# Tuning a minibinder against a DUF4258 protein

The target was a DUF4258 domain-containing protein from unclassified Elusimicrobiota, possibly just one domain of it.

Target sequence: MVVTYTKHCEIRIKQRNLKKSYIEQTVLKPDKTIDSFGKRKLAQKKLFDKTLEVVFIQENNDFIIITAYWLTEVKE

Starting 85-residue minibinder: NSNLSDAEKLKLIDALFDYVMAQIMEYGDEMEGDEDFDQILDLFDDIIPYVKQGNYDKALELLAQAMKALARLKKKAAIKRAAQQ

The predicted pose of the binder on its target:
Amino acid sequence: MVVTYTKHCEIRIKQRNLKKSYIEQTVLKPDKTIDSFGKRKLAQKKLFDKTLEVVFIQENNDFIIITAYWLTEVKE
Amino acid sequence: NSNLSDAEKLKLIDALFDYVMAQIMEYGDEMEGDEDFDQILDLFDDIIPYVKQGNYDKALELLAQAMKALARLKKKAAIKRAAQQ
């Protein structure tokens, strides 16, 4: 298993106080996975009191992480 | 005419998103902190939520804005490189 981070994702990790461990937990054991466009998928996982969403491509056992951000919980 | 199907819009979004991602990688070390580069990063992030909502027209609008910011970025990069000679 190889996890590769795009330049964009590395910039956002630094800016958004994210850790690669949070991203890896999310793509390996997600609460929810959503197909997006092209080869991209969205993995979501509740971590602490927030949900992390990770945009990624999976090829075999390898992951390319495109970006990650915290979702704000939306009240009904 | 100019009205694309949802499938055609998604193909275009896919291609343009990949192109912008490659440009972020190409210019990221040189142009990090530049206002146009920061705008490209923000626009790039916003594509995903609009695709998730099914708002492909907005996603394409943001990609067009990213392409305009990229054109400005490339001109600044060329000036910067010339000044370093």

The site on the target combined a helical portion (Lys7, His8, Ile11, Arg12, Gln15, Arg16) with strands carrying Phe37, Arg40, Leu42, Glu53, Val55, Ile66 and Thr67. The binder approached it mainly through helices 1 and 2.

Every structure and outcome here was computed, not measured in an assay. Each variant added a single mutation to the reference, meaning the best binder so far, and was compared with it.

## 1. p.Ile48Phe

With p.Ile48Phe in helix 2, computed binding went up, and the variant became the reference. Isoleucine had rested against target Phe37, Leu42 and Val55. Phenylalanine kept those partners and reached Arg40 and Thr67, while binder Asp45 gained packing against target Thr67 and Tyr69. The broad ring probably filled this largely hydrophobic patch more completely.

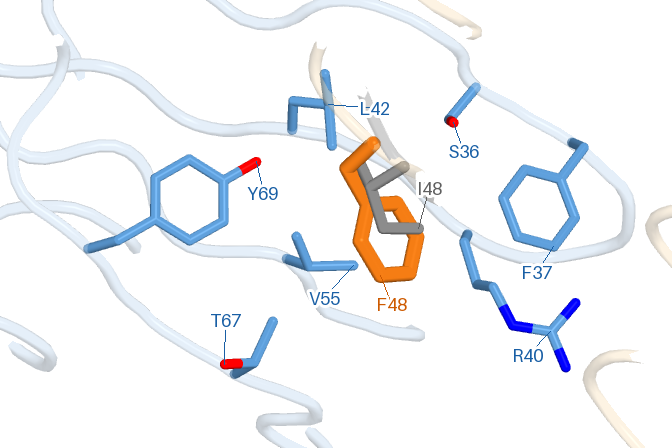
Binder p.Ile48Phe, old side chain gray and new orange, with target residues including Phe37, Arg40, Leu42 and Val55 in blue. Here and below, any dashes link polar atoms that lie close in one sampled model; the text counts only contacts that most of the models share.

## 2. p.Phe48Met

The mutation p.Phe48Met ranked far worse. Methionine held target Phe37, Leu42 and Val55 and added Ser36, but let go of Arg40 and Thr67. Binder Asp45 also lost its hydrogen bond to target Thr67 and its packing there and on Tyr69. A flexible hydrophobic chain seemed a poor substitute for a flat ring.

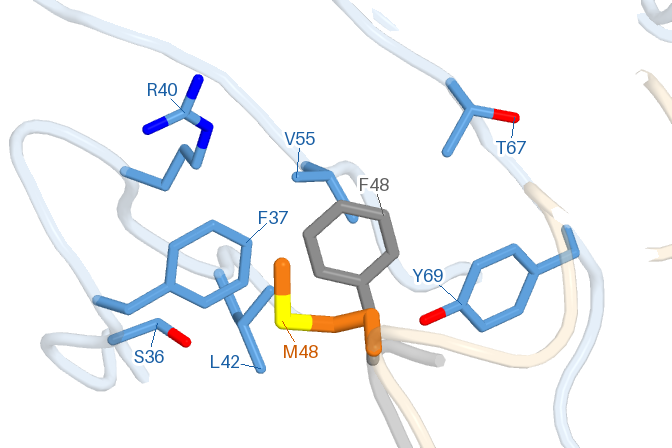
Binder p.Phe48Met beside target Ser36, Phe37, Leu42 and Val55.

## 3. p.Asp14Lys

In helix 1, p.Asp14Lys was predicted to be harmful. Aspartate had touched target Phe37 and formed a salt bridge with Arg40. Lysine lay against Phe37 and Gly38, but a positive side chain cannot replace that bridge, which likely explained the decline.

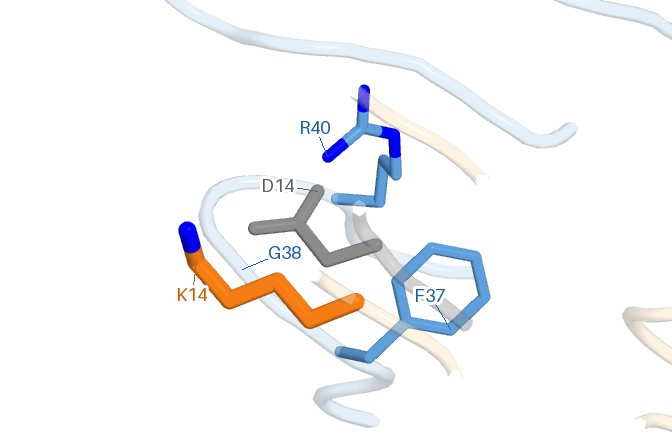
Binder p.Asp14Lys with target Phe37, Gly38 and Arg40.

## 4. p.Lys52Glu

Computed binding fell with p.Lys52Glu in helix 2. Lysine had leaned on target Leu42 and paired with Glu53. Glutamate kept Leu42, touched Ile34 and hydrogen-bonded to Gln44, yet put a negative charge beside Glu53. The new contacts apparently could not repay the lost attraction.

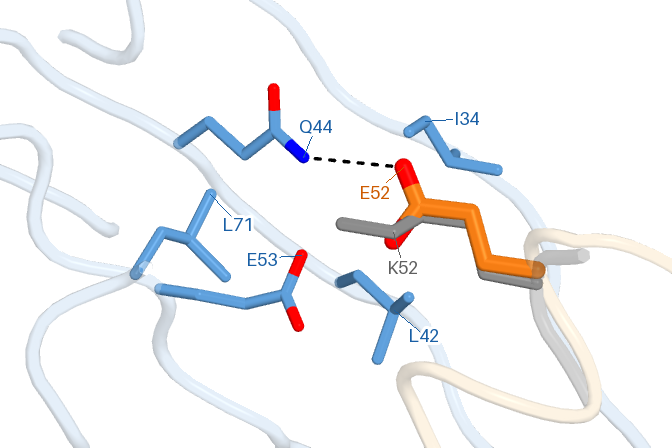
Binder p.Lys52Glu near target Ile34, Leu42, Gln44 and Glu53.

## 5. p.Phe48Trp

By the model, p.Phe48Trp made the design less likely to bind. Tryptophan retained target Phe37, Arg40, Leu42 and Val55 but exchanged Thr67 for Tyr69, which binder Asp45 no longer touched. The larger ring system may have crowded its neighbor, suggesting that size mattered alongside aromatic character.

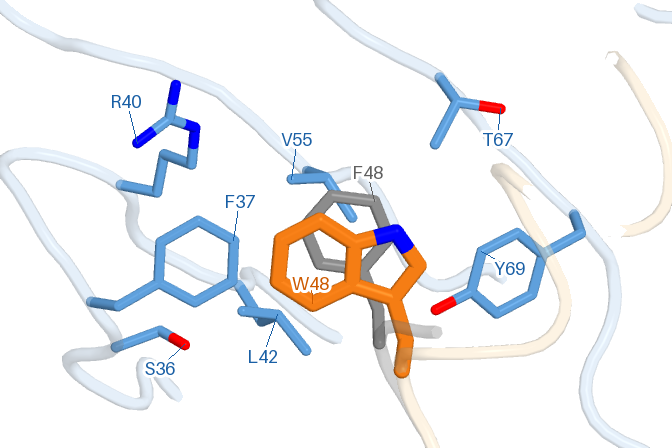
Binder p.Phe48Trp among target Phe37, Arg40, Leu42, Val55 and Tyr69.

## 6. p.Lys52Gln

The p.Lys52Gln variant ranked below the reference. Glutamine still met target Leu42 but made no salt bridge with Glu53, and binder Phe48 slipped off target Thr67. Since even a neutral replacement did worse, lysine's positive charge probably contributed in its own right.

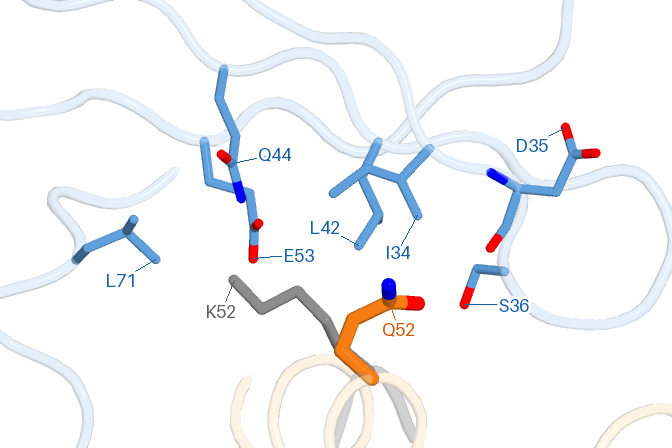
Binder p.Lys52Gln near target Leu42 and Glu53.

## 7. p.Lys52Asp

For p.Lys52Asp, the prediction was weaker binding. The short aspartate only grazed target Ile34 and Leu42. Like glutamate and glutamine, it gave up the bridge to target Glu53, the likeliest common cause of all three results.

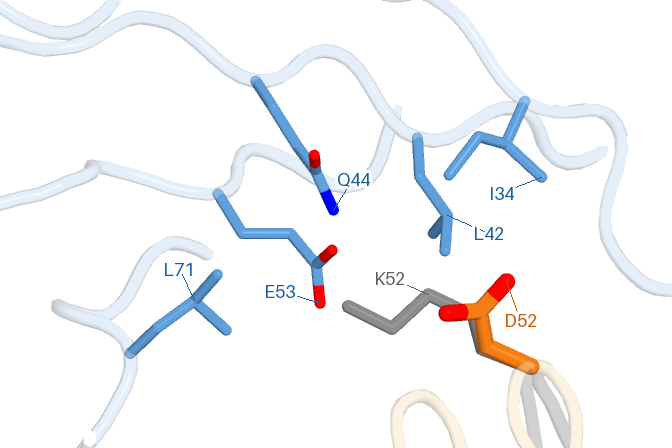
Binder p.Lys52Asp with target Ile34, Leu42 and Glu53.

## 8. p.Asp38Gln

The helix 2 mutation p.Asp38Gln was predicted to be helpful and joined Phe48 in the reference. Aspartate had scarcely reached target Gln15, whereas glutamine hydrogen-bonded to it. The extra length, and an amide able to both donate and accept hydrogen bonds, plausibly suited this polar partner.

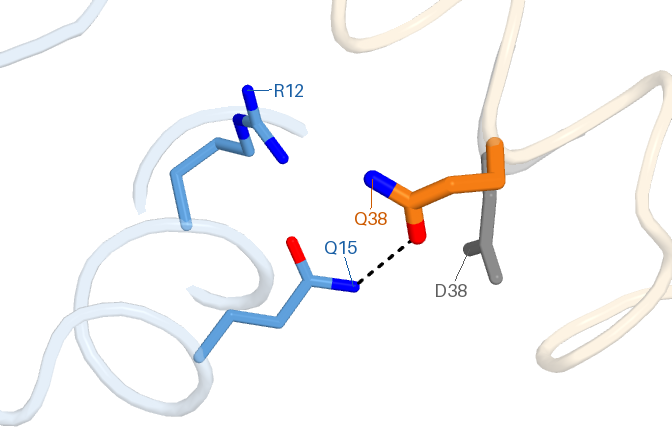
Binder p.Asp38Gln alongside target Arg12 and Gln15.

## 9. p.Lys11Arg

Computed binding went down with p.Lys11Arg in helix 1. Neither side chain made a lasting contact with the target. Farther along the helix, binder Met21 moved from target Ile66 to His8, and binder Ile24 lost His8. The contacts did not explain how this conservative change caused such shifts.

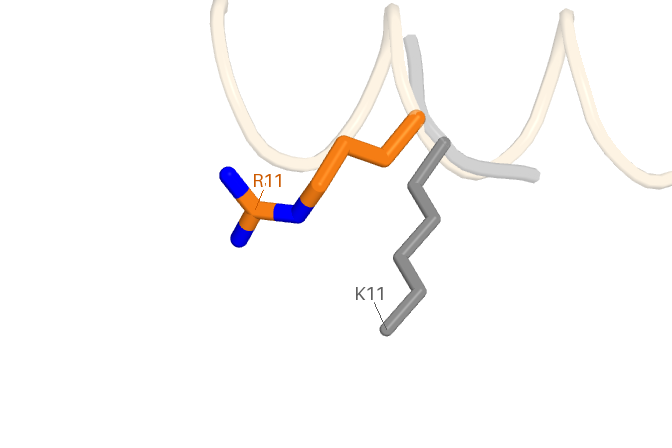
Binder p.Lys11Arg, with no target residue close enough to draw.

## 10. p.Pro49Glu

Introducing p.Pro49Glu into helix 2 gave a worse ranking. Proline had only brushed target Tyr69 and Lys75, while glutamate sat near the like charge of target Glu53. Binder Phe17 and Met21 also left target Ile66. Repulsion may have been responsible, as may a change in helix shape without proline.

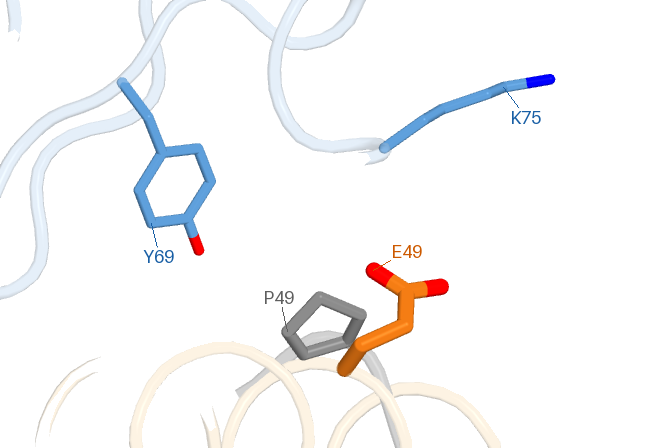
Binder p.Pro49Glu near target Tyr69 and Lys75.

## 11. p.Phe17His

With p.Phe17His in helix 1, the design was far more likely to bind, by the model, and became the new reference. Phenylalanine had lain against target Phe37, Arg40 and Ile66. Histidine kept Phe37 and Arg40 and added a hydrogen bond to Arg40. Binder Phe44 took up the contact with target Ile66, although binder Lys52 came off target Leu42. A ring with polar nitrogens seemed well matched to this boundary between hydrophobic and charged surface.

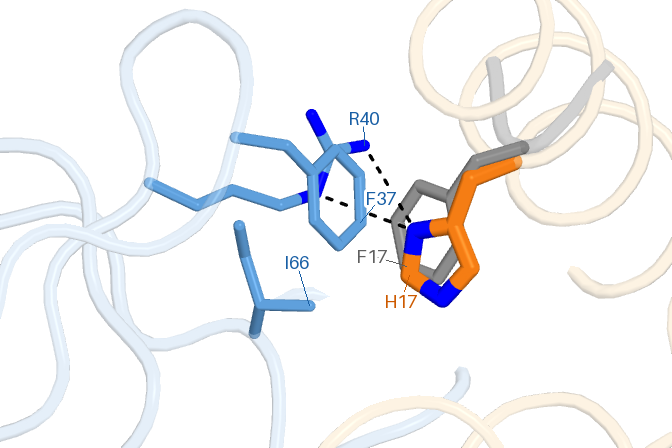
Binder p.Phe17His with target Phe37, Arg40 and Ile66.

## 12. p.Asp29Glu

The mutation p.Asp29Glu in helix 1 was predicted to be harmless but no improvement, so the reference stood. Both acids formed a salt bridge with target Lys7, whose flexible side chain could presumably accommodate either length.

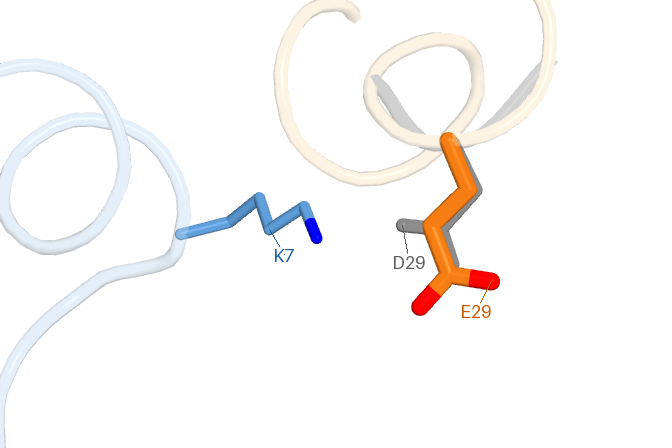
Binder p.Asp29Glu facing target Lys7.

## 13. p.Leu41Phe

Computed binding dropped sharply with p.Leu41Phe in helix 2. Both residues nestled against target His8, Ile11 and Arg12, but packing across helix 1 changed: binder His17 lost it with target Arg40, Met21 with Ile66, and Ile24 with His8. The bulkier ring may have disturbed the fit at a spot leucine already filled.

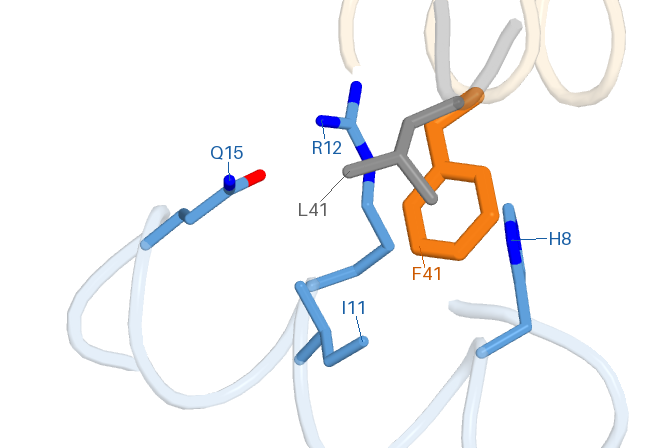
Binder p.Leu41Phe against target His8, Ile11 and Arg12.

## 14. p.Phe48Thr

The model judged p.Phe48Thr very harmful. Threonine reached target Leu42 and Val55 but lost Phe37 and Arg40, and binder Asp45 stopped packing against target Thr67. Small and partly polar, it probably left the patch underfilled.

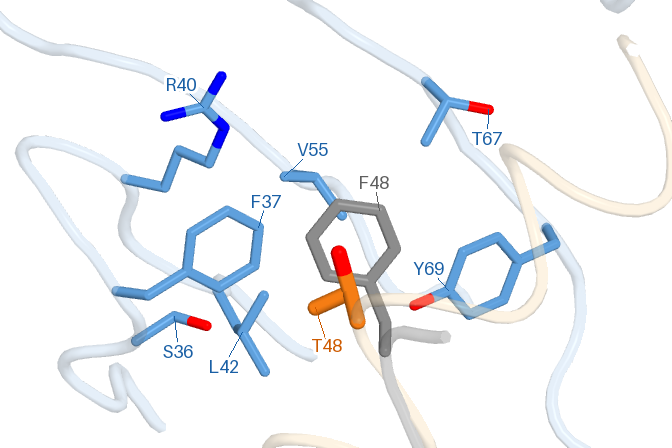
Binder p.Phe48Thr among target Phe37, Arg40, Leu42 and Val55.

## 15. p.Gln53Arg

In helix 2, p.Gln53Arg ranked about level with the reference and was not kept. Glutamine had hardly touched target Glu76; arginine lay against it and formed a salt bridge. That residue ends the target chain, where mobility and exposure to water may make an ion pair worth little.

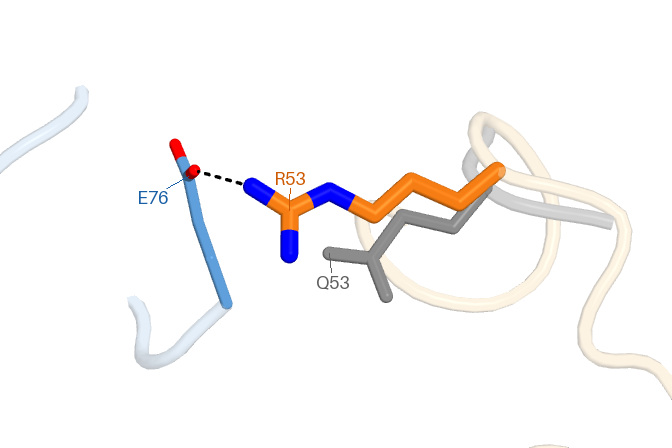
Binder p.Gln53Arg beside target Glu76.

## 16. p.Gln53His

Computed binding was essentially unchanged by p.Gln53His, which was also set aside. Histidine gave up glutamine's faint contact with target Glu76 and found no steady partner. Binder Lys52 replaced Phe48 against target Leu42, with no evident net effect.

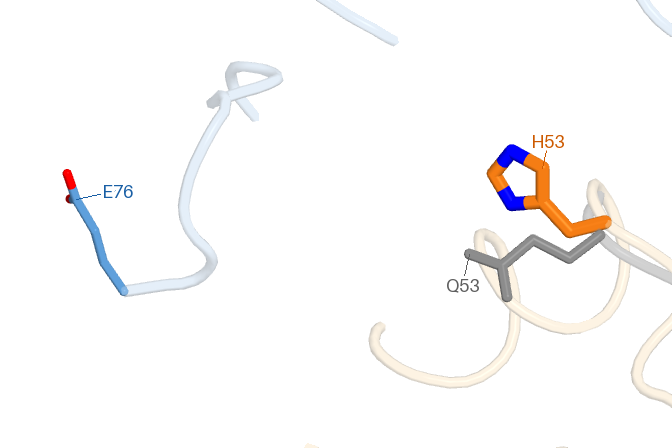
Binder p.Gln53His near target Glu76.

## 17. p.Gln53Ser

Shortening the side chain through p.Gln53Ser was predicted to be neutral, leaving the reference in place. Serine had no persistent target contact. With glutamine, arginine, histidine and serine ranking alike, this position appeared to contribute little.

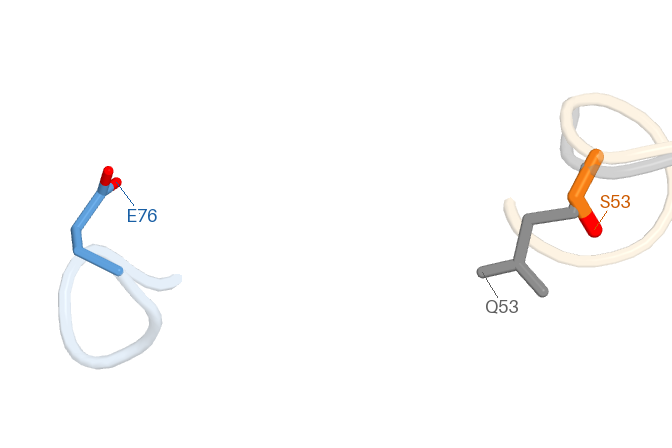
Binder p.Gln53Ser near target Glu76.

## The resulting design

The best design carried p.Phe17His, p.Asp38Gln and p.Ile48Phe. It ranked far better than the start, and its interface was predicted with confidence.

Final sequence: NSNLSDAEKLKLIDALHDYVMAQIMEYGDEMEGDEDFQQILDLFDDIFPYVKQGNYDKALELLAQAMKALARLKKKAAIKRAAQQ

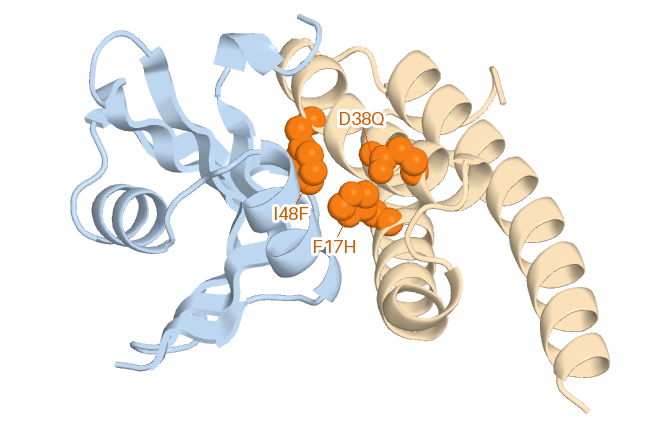
The final complex, with the target pale blue, the binder pale orange and side chains that differ from the start as orange spheres.

## What this target wants from a binder

The predictions favored hydrophobic side chains of the proper size. Binder position 48 did best as phenylalanine, covering target Phe37, Arg40, Leu42 and Val55; isoleucine, methionine, tryptophan and threonine all ranked lower. At binder position 41, against target His8, Ile11 and Arg12, leucine was strongly preferred to phenylalanine.

Around that core, the model favored matched polar partners: binder His17 and Asp14 for target Arg40, binder Gln38 for target Gln15, and binder Lys52 for target Glu53. Either acid served at binder position 29, opposite target Lys7. Binder Asp18, Asp42 and Asp45 also formed salt bridges with target arginines, though they were never varied.

The predictions argued against a positive charge at binder position 14, acids at 49 or 52 near target Glu53, and assuming that a residue away from the target, such as binder Lys11, is free to change. Binder position 53 tolerated every replacement tried, but even a new salt bridge there brought no clear predicted gain.